# Side-chain substitutions in a minibinder designed against CtsR

The target was the transcriptional regulator CtsR from Bacillota, with the sequence: MANIADIIEEYIKARLNRSNSGTIIFRRSELAEKFQCVPSQINYVLSTRFSCNRGYIVETRRGGGGFVRIIRMTLEESEDIIDIICEKVGSGISFKDSISIIRYLYEEEVITKREAHLMEVIIELTTAGSGSEETDAGRAVLLKAMLMVLLRHKK

The starting design was an 81-residue helical minibinder with the sequence: DDFEKLIKIARKIFDMIASGNIDPEEMKKAIKELEKLLEEIEKSGDYDEIMAEAFRYFLEAMIFLLKEAEEAEEEEEEEKQ

Co-folded model of the target and the binder:
């Protein structure tokens, strides 16, 4: 059985997915009324499910009003690049393809030459070995983690 | 060499990720080991700065993954209740 926090999270994510800008604005009181919960439950969801390290920026107005803005972190110039990367990396990726994606991001000016070099060094040193399904899956997880850490700081 | 030790620890962490058998306590220990050794290398004053920065980046990514795994575990426990 899904708890109320999961229901609220799914609702907010659904609204973000329908938004062309990746941004939604709402009043905490409106959501609390909609889900018949206390306002502290909304704050819990915002702080735990929509944090910066999960790829979101949550802005609240100073002094009240109850408005909250949630922004899905994306590159301002190309939201398509993140979608392409996630699809191309998938659940497993070869060493060769991982290097190709890193260089593509550098060529598209998403990351710097230094950042690309650091990522290539790490991928080579930590994931060198056979192209087993486990190694490919682990490489995909590592690559996505490095990109998430890097790209969420680029606003 | 000190970077050889860093590489060995990083590969151990990668193997945990690749196998899908992440023991959070073992992973935390490996992360701490990596961080401590990297600090020692950086204090030496004579080290490959690119290699050190790369391993700091790896460390940051591993901490991110550990926190994601811990939060997913908490959500699974809530669903069972």
């Amino acid at each position: 059985m899904a708890n109320i926090a999961d229901i609220i999270e799914e609702y907010i994510k659904a609204r973000l997915n329908r938004s062309n800008s990746g941004t939604i604005i709402f009043r905490r009181s409106e959501l609390a009324e909609k889900f018949q919960c206390v306002p502290s439950q909304i704050n819990y969801v915002l702080s735990t499910r929509f944090s910066c390290n999960r790829g979101y920026i949550v802005e609240t107005r100073r002094g009240g009003g109850g408005f909250v803005r949630i922004i899905r972190m994306t590159l301002e110039e190309s939201e398509d690049i993140i979608d392409i990367i996630c699809e191309k990396v998938g659940s497993g990726i070869s060493f060769k393809d991982s290097i190709s994606i890193i260089r593509y991001l550098y060529e598209e000016e998403v990351i710097t030459k230094r950042e690309a070099h650091l990522m290539e060094v790490i991928i080579e040193l930590t994931t060198a070995g056979s192209g087993s399904e486990e190694t490919d899956a682990g490489r995909a997880v590592l690559l996505k983690a490095m990109l998430m850490v890097l790209l969420r700081h680029k606003k | 060499d000190d970077f050889e030790k860093l590489i060995k620890i990083a590969r151990k962490i990668f193997d945990m990720i690749a196998s899908g058998n992440i023991d959070p306590e073992e992973m935390k220990k490996a992360i701490k080991e990596l961080e401590k050794l990297l600090e020692e290398i950086e204090k030496s004053g004579d080290y490959d700065e690119i290699m050190a920065e790369a391993f700091r980046y790896f460390l940051e990514a591993m901490i991110f993954l550990l926190k994601e795994a811990e939060e997913a575990e908490e959500e699974e426990e809530e669903e069972k209740q």

The site was a largely helical, hydrophobic surface near the target's C terminus. From binder helix 3, Ala54, Phe55 and Phe58 covered the target's Val121, Ile122, Leu125 and Leu142, while Tyr57, Ala61, Phe64 and Leu65 lay along the stretch from Val141 to Arg152. Binder helix 1 placed Ile7 against the target's Leu125 and Phe14 between Thr126 and Gly138. At the edge, binder Glu53 formed a salt bridge with target Arg114.

All structures and binding outcomes here were computed, and none was tested experimentally. Each variant was made from, and compared with, the current lead, which was initially the starting design.

## Tyr57→Leu

With Tyr57→Leu in binder helix 3, predicted affinity improved over the starting design. The tyrosine had packed against the target's Met119, Met146, Val149 and Leu150 and made a hydrogen bond to the Met146 backbone. Leucine gave up that bond, kept the nonpolar neighbors and also reached Leu118. Nearby, binder Ala54 gained Leu118 and Phe55 gained Ile122, although Phe64 lost Val149 and Arg152.

A branched aliphatic side chain probably fitted this leucine- and methionine-lined pocket better than a larger ring with a polar tip. The variant became the current lead.

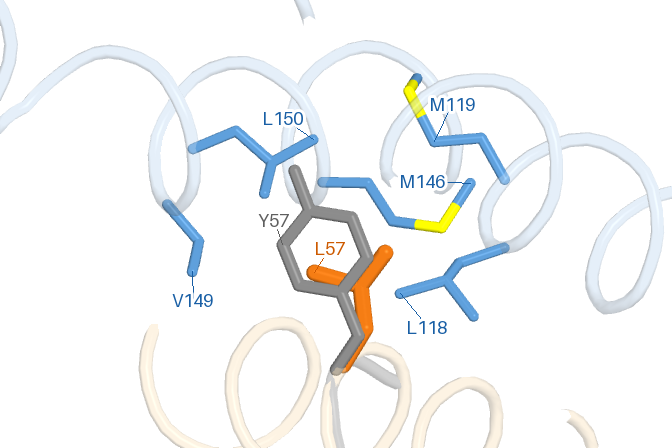
Tyr57→Leu among target Leu118, Met119, Met146, Val149 and Leu150, with the old binder laid onto the new pose, the old side chain in gray, the new one in orange and target residues in blue. Throughout, dashed lines are the polar contacts of just the one model drawn; the text counts only contacts that most of the models share.

## Phe14→Thr, Ala18→Leu and Glu60→Ile

With Phe14→Thr, Ala18→Leu and Glu60→Ile, the binder was predicted to bind far less tightly. Phe14, in helix 1, had spanned the target's Thr126, Thr127, Thr135, Gly138 and Arg139, whereas threonine only grazed Thr126 and Thr127. Leu18 added Gly138 to alanine's contact with Glu134, and Ile60 in helix 3 lay against Val149 as the glutamate had. The binder also shifted on the target, and its Leu57 lost Met119.

A side chain too short to span the site at position 14 was a plausible cause, but the substitutions were not tested separately. None was kept.

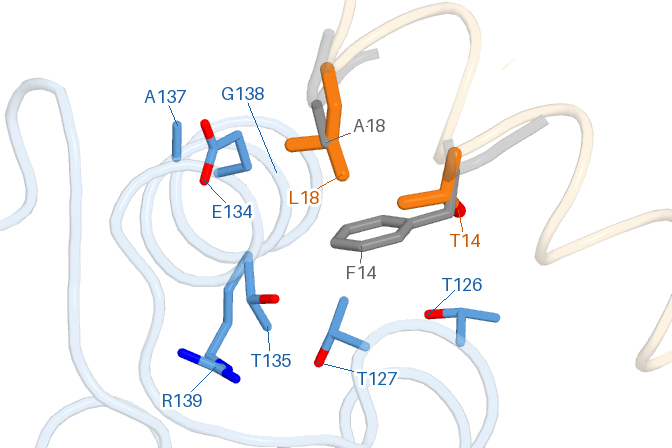
Phe14→Thr and Ala18→Leu near target Thr126, Thr127, Glu134, Thr135, Gly138 and Arg139.

## Leu6→Pro, Met62→Ser and Phe64→Tyr

Once Leu6→Pro, Met62→Ser and Phe64→Tyr were made, the modelled grip on the target was tighter. Position 6 in helix 1 made no stable contact before or after. In helix 3, serine gave up the marginal contact of Met62 with target Leu142, and Tyr64 covered the same Ala145 and Met148 as the phenylalanine.

Other binder residues adjusted: Phe14 gained Leu142, Ile17 gained Gly138 and Glu53 packed against Arg114, while Ala18 lost its packing with Glu134 and Phe55 with Ile122. The helices may have settled differently, but the contacts did not single out any substitution. All three were carried forward in the new lead.

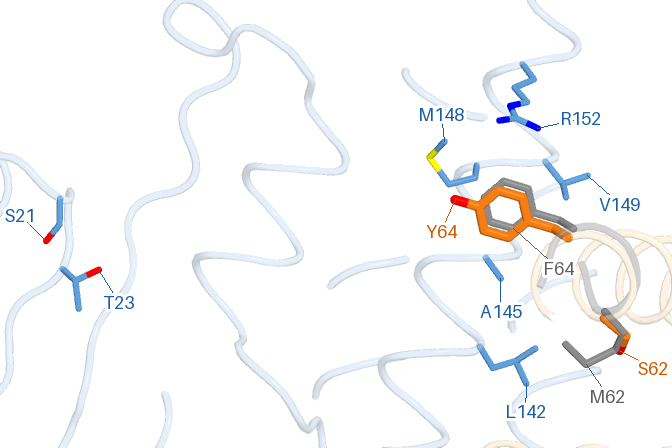
Phe64→Tyr and Met62→Ser near target Leu142, Ala145, Met148, Val149 and Arg152.

## Ser19→Ala, Ala54→Phe and Leu65→Met

The combination of Ser19→Ala, Ala54→Phe and Leu65→Met seemed to hurt predicted binding severely. Ala54 in helix 3 had sat against the target's Leu118, Val121 and Ile122, and phenylalanine kept only Val121 and Ile122. Met65 retained leucine's contacts with Val141 and Ala145, and position 19 stayed off the target. Binder Leu57 gained Ile122, but in helix 1 Ile7 lost Leu125 and Phe14 lost Thr135 and Arg139.

A ring in a space suited to a methyl group may have wedged the helices away from the target, though this was not isolated. The variant was discarded.

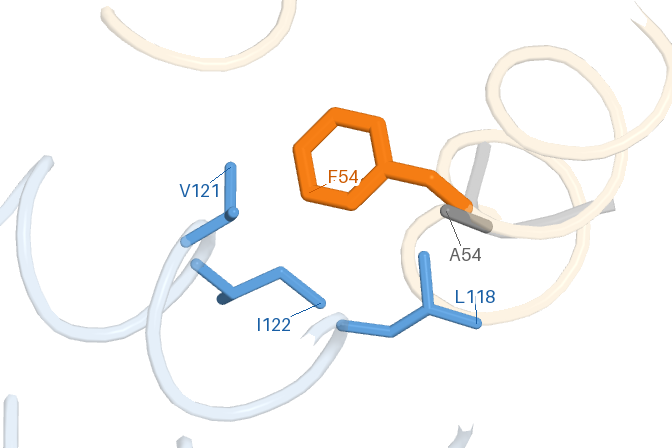
Ala54→Phe beside target Leu118, Val121 and Ile122, with the old binder laid onto the new pose.

## Ile31→Val

Ile31→Val left the binder neither tighter nor looser in the prediction. This helix 2 position had no stable target contact with either residue, so removing a methyl group altered little at the interface. The lead was unchanged.

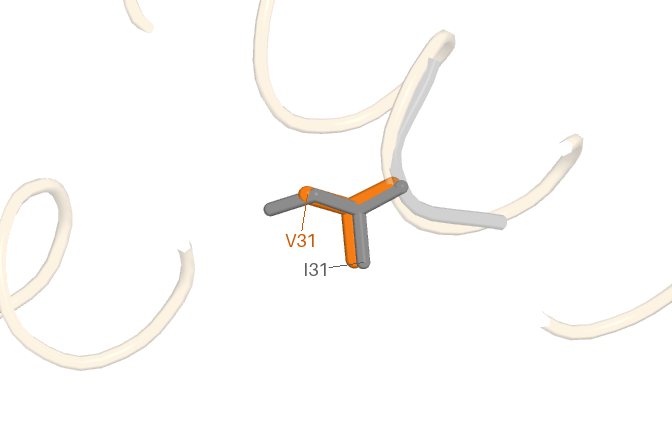
Ile31→Val, with no target residue close enough to be drawn.

## Leu65→Ile

After Leu65→Ile in helix 3, predicted affinity was retained. Both isomers packed against the target's Val141 and Ala145, suggesting that this shallow nonpolar patch accepted either branching pattern. Binder Phe14, Ile17 and Glu53 lost their packing with Leu142, Gly138 and Arg114, respectively, at no evident cost. The lead kept leucine.

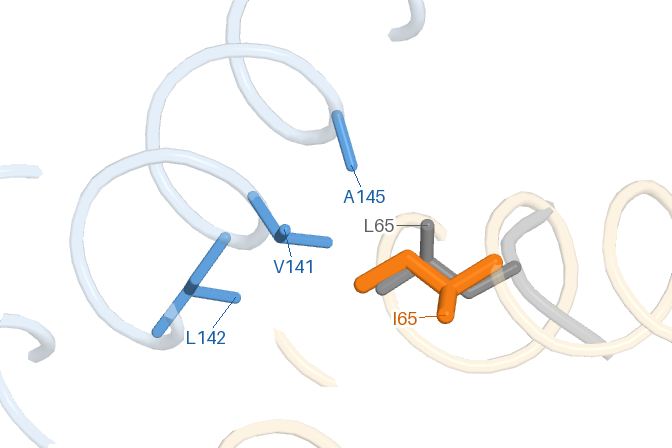
Leu65→Ile beside target Val141, Leu142 and Ala145.

## Met27→Phe, Leu65→Ile and Glu75→Ala

With Met27→Phe, Leu65→Ile and Glu75→Ala, the modelled binder appeared to bind just as tightly as the current lead. Ile65 again took over leucine's contacts with target Val141 and Ala145. Position 27 in helix 2 and position 75 late in helix 3 stayed clear of the target, consistent with a result like that of Leu65→Ile alone. The set was not adopted.

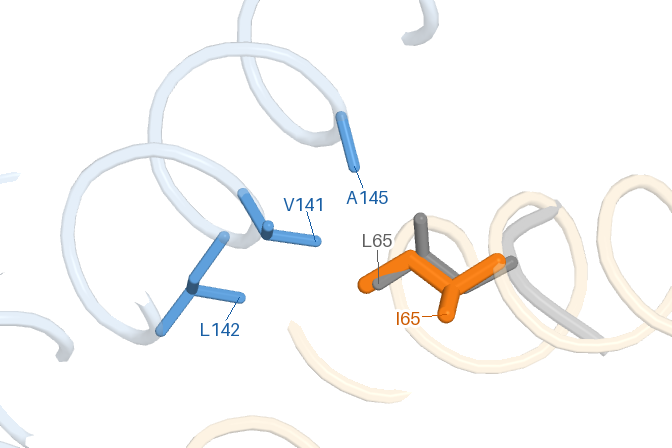
Leu65→Ile in this variant, next to target Val141, Leu142 and Ala145.

## Glu74→Ala

Once Glu74→Ala was made, the expected grip was about as tight as before. The position lay in the acidic end of helix 3, beyond the interface, and neither side chain engaged the target. Its charge appeared dispensable, and the lead stayed the same.

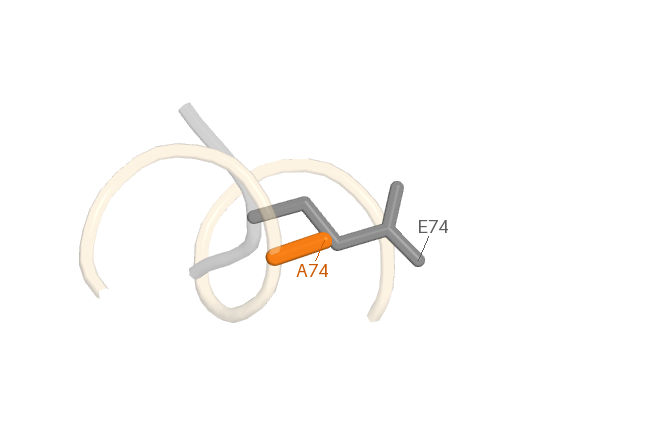
Glu74→Ala, with no target residue near enough to be shown.

## Pro24→Val, Asp46→Lys and Met51→Leu

Together, Pro24→Val, Asp46→Lys and Met51→Leu seemed to do nothing to predicted binding. Neither position 24 in helix 2 nor the reversed charge at loop position 46 made stable target contacts. Met51 in helix 3 had brushed the target's Val121, and leucine brushed Val121 and Leu125 without packing firmly. Binder Phe14 lost Leu142. The substitutions were not retained.

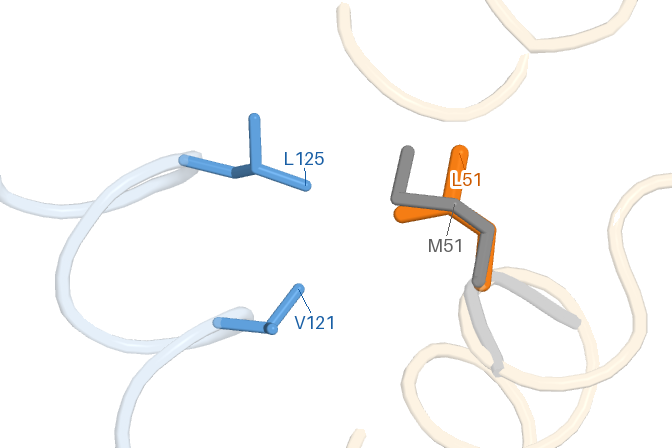
Met51→Leu near target Val121 and Leu125.

## Met51→Leu

Met51→Leu alone left the computed affinity about level with that of the current lead. Like methionine, leucine made only glancing contact with target Val121. The position was probably too peripheral for an exchange of similar hydrophobic residues to matter, and methionine stayed.

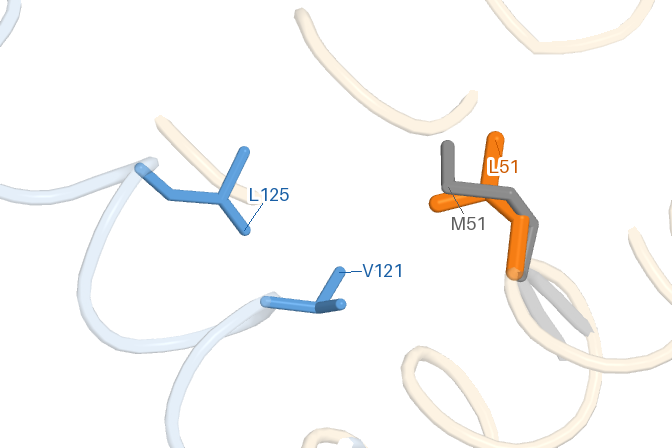
Met51→Leu as a single substitution, near target Val121 and Leu125.

## Phe14→Gln, Ile50→Met and Phe58→Tyr

After Phe14→Gln, Ile50→Met and Phe58→Tyr, predicted affinity held steady. Gln14 lost the ring's packing with target Thr135, Gly138 and Arg139, but kept Thr126 and Leu142, added Thr127 and hydrogen-bonded to the Gly138 backbone. In helix 3, Met50 extended isoleucine's contact with His117 to Arg114, Leu118 and Val121, and Tyr58 added Thr126 to phenylalanine's Ile122 and Leu142. Binder Ala18 regained Glu134 and Phe55 regained Ile122, while Ala54 lost Val121.

An aromatic ring was therefore not essential at position 14 in this setting. Glutamine, longer than threonine, could still reach across this partly polar patch, although gains at positions 50 and 58 may have masked a cost. The lead was not replaced.

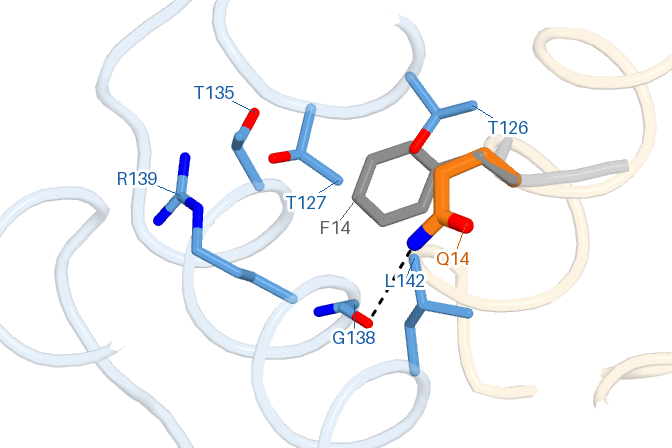
Phe14→Gln among target Thr126, Thr127, Thr135, Gly138, Arg139 and Leu142.

## Arg11→Trp, Ala18→His and Ala61→Met

With Arg11→Trp, Ala18→His and Ala61→Met, the binder appeared in the prediction to bind less tightly. In helix 1, Arg11 had only skimmed the target's Leu125 and Ala128, and Ala18 its Glu134 and Gly138. Trp11 now hydrogen-bonded to the Leu125 backbone, and His18 packed against Glu134. In helix 3, Met61 added Leu142 to alanine's contacts with Ala145 and Met146.

Although binder Leu57 also gained Ile122, Phe14 lost Arg139 and Leu142, and Ala54 lost Leu118. The added bulk, perhaps at the closely packed position 61, may have displaced these existing contacts. The variant was set aside.

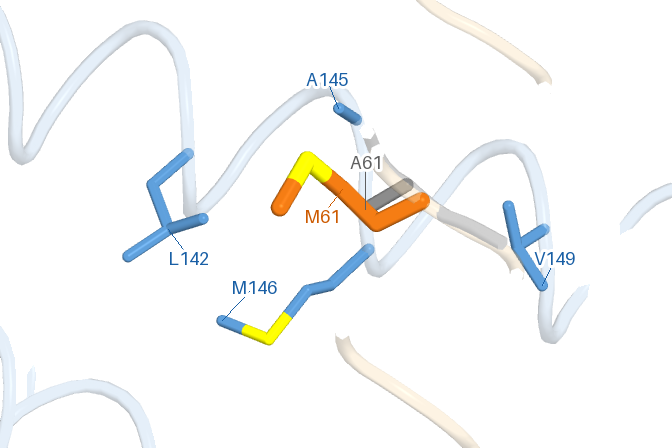
Ala61→Met beside target Leu142, Ala145, Met146 and Val149.

## Lys5→Glu

Once Lys5→Glu was made, the binder was expected to grip about as tightly as the current lead. Neither residue at this early helix 1 position held a target contact, which probably explained the indifference to charge reversal. Lysine was kept.

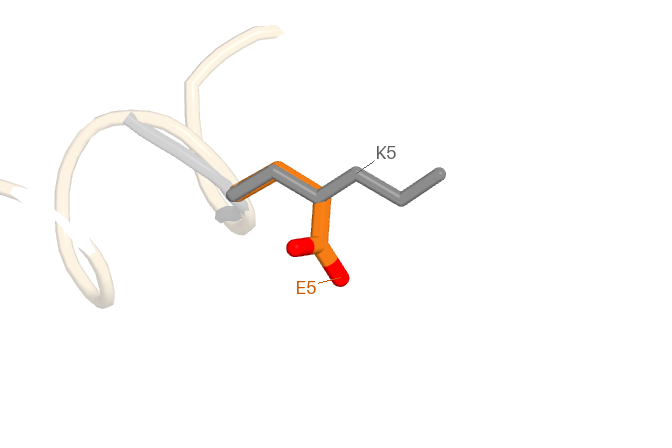
Lys5→Glu, with no target residue within drawing distance.

## Ala10→Leu

Ala10→Leu seemed to make no difference to predicted binding. Alanine had made no stable contact from helix 1, whereas leucine reached the target's Leu125 and Thr126. Binder Leu57 also gained Ile122, and Glu53 lost its packing with Arg114. There was room for the larger side chain, but the extra contact brought no evident benefit, and it was not carried forward.

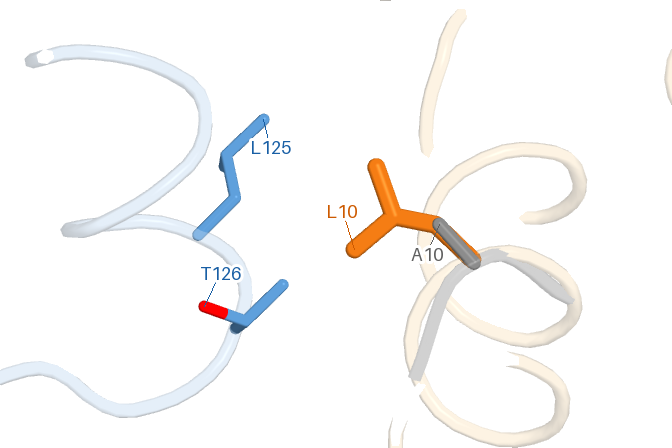
Ala10→Leu against target Leu125 and Thr126.

## Arg11→Ile, Ala18→Lys and Leu65→Trp

Arg11→Ile, Ala18→Lys and Leu65→Trp made the design a far looser binder in the prediction. No reliable bound arrangement emerged, so new contacts could not be assigned. In the lead, positions 11 and 18 had made only marginal contacts, while Leu65 packed against target Val141 and Ala145. Tryptophan may have been too large for that patch, but the helix 1 substitutions could also have contributed. The variant was dropped.

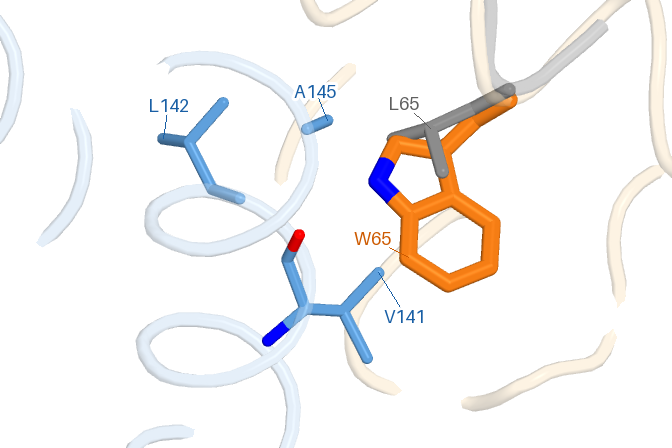
Leu65→Trp near target Val141, Leu142 and Ala145, with the variant laid onto the earlier design's pose.

## Leu57→Ala

After Leu57→Ala, predicted affinity fell sharply. Leucine had packed against the target's Leu118, Met146, Val149 and Leu150, and alanine held none of them. The losses spread to binder Ile7, Glu53 and Ala54, which no longer packed against Leu125, Arg114 and Leu118, respectively.

This single substitution marked position 57 as an anchor. Alanine apparently left the pocket empty, and leucine filled it more suitably than tyrosine had. Leu57 remained in the lead.

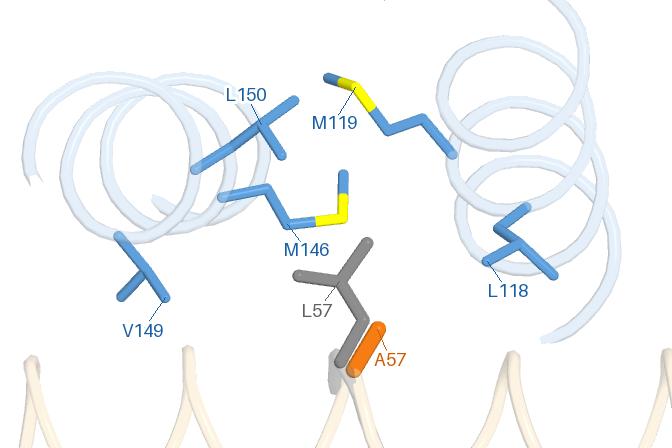
Leu57→Ala among target Leu118, Met119, Met146, Val149 and Leu150.

## Ile17→Val, Asp46→Asn and Leu65→Ile

With Ile17→Val, Asp46→Asn and Leu65→Ile, the modelled binder held the target about as tightly as before. The shorter Val17 in helix 1 kept target Val141 but lost Gly138. Ile65 preserved the packing with Val141 and Ala145, and loop position 46 remained out of contact. Binder Ala18 gained Glu134, while Ile7, Phe14 and Glu53 lost packing with Leu125, Leu142 and Arg114, respectively. Keeping Val141 covered with branched aliphatic residues apparently sufficed. The lead was unchanged.

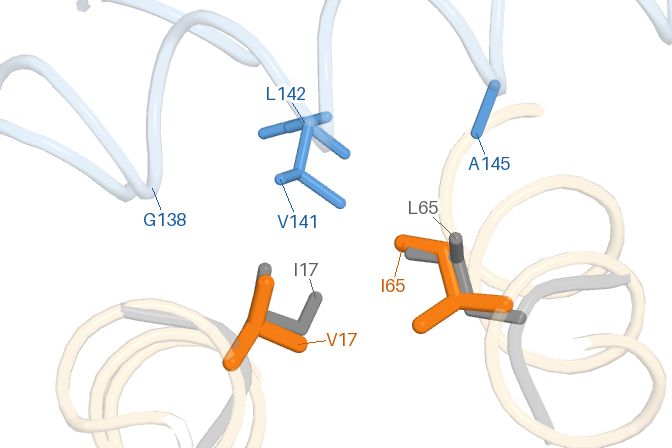
Leu65→Ile and Ile17→Val near target Gly138, Val141, Leu142 and Ala145.

## Ala18→Asp, Phe55→Ala and Tyr64→Leu

Once Ala18→Asp, Phe55→Ala and Tyr64→Leu were made, the computed grip roughly matched that of the current lead. Where alanine had made only light contact, Asp18 packed against target Thr135 and Gly138 and hydrogen-bonded to the Gly138 backbone. Ala55 lost the ring's contact with Leu125, and Leu64 covered Ala145 and Met148 as tyrosine had. Binder Leu57 gained Ile122, while Ile17, Glu53 and Ala54 lost packing with Gly138, Arg114 and Leu118, respectively.

Neither ring was indispensable in this combination, though the new polar contact may have offset their removal. The set was not adopted.

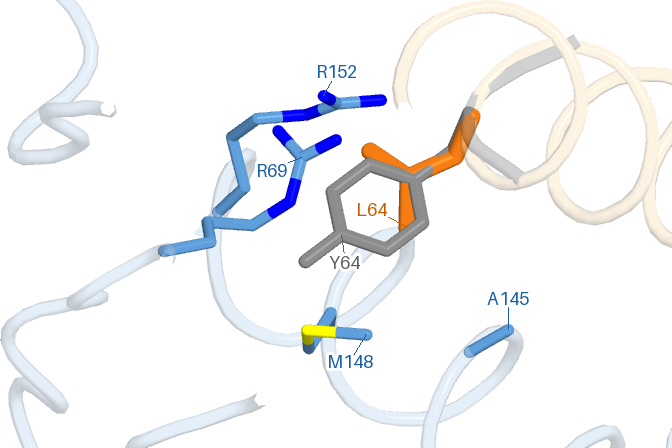
Tyr64→Leu near target Ala145, Met148 and Arg152, with the old binder laid onto the new pose.

## Ala52→Val

Ala52→Val seemed to have no effect on predicted binding. Although it lay in helix 3, the position made no stable target contact with either side chain. Binder Leu57 gained Ile122 and Glu53 lost its packing with Arg114, shifts also seen in other neutral variants. Alanine was retained.

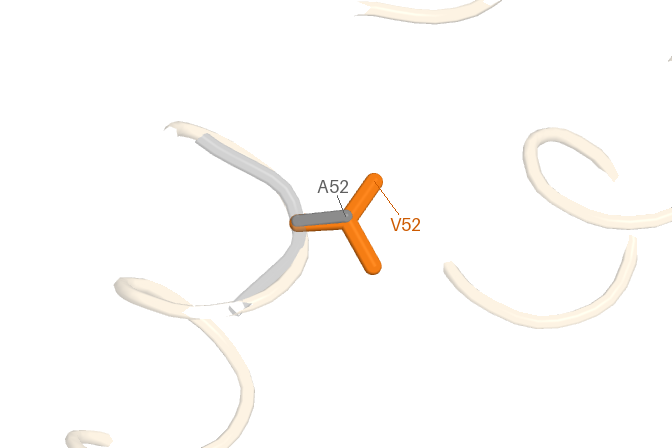
Ala52→Val, with no target residue close enough to appear.

## The final design and the preferences of the site

The best design overall carried Leu6→Pro, Tyr57→Leu, Met62→Ser and Phe64→Tyr. It was predicted to bind more tightly than the starting design, through a confidently modelled interface. Its sequence was: DDFEKPIKIARKIFDMIASGNIDPEEMKKAIKELEKLLEEIEKSGDYDEIMAEAFRLFLEASIYLLKEAEEAEEEEEEEKQ

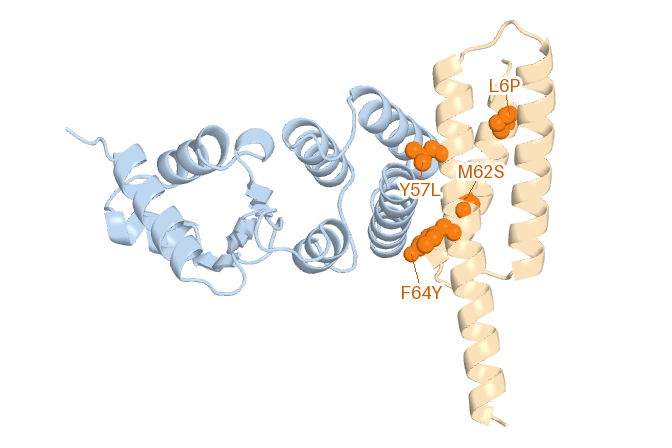
The final complex, with the target in pale blue, the binder in pale orange and side chains that differ from the start as orange spheres.

The predictions favored a close-fitting hydrophobic face on binder helix 3. The clearest preference was for leucine at position 57, in the pocket formed by target Leu118, Met146, Val149 and Leu150. Alanines at positions 54 and 61 lay close against the target helices, with an aromatic residue at 58 over Ile122 and Leu142. Position 65 accepted leucine or isoleucine against Val141 and Ala145, and position 64 accepted an aromatic residue or leucine against Ala145 and Met148.

In binder helix 1, the predictions favored a side chain at position 14 long enough to reach from target Thr126 to Gly138, either phenylalanine or, in one combination, glutamine. A branched aliphatic residue at 17 covered Val141. At the polar rim of the final design, binder Glu53 formed a salt bridge with Arg114 and Glu60 hydrogen-bonded to His153, although neither was tested alone.

The predictions argued most directly against shrinking position 57 to alanine. On the weaker evidence of combined substitutions, they also disfavored threonine at 14, bulky residues at 18, 54 or 61, and tryptophan at 65. Extra peripheral contacts, and single substitutions away from the interface, brought no predicted gain.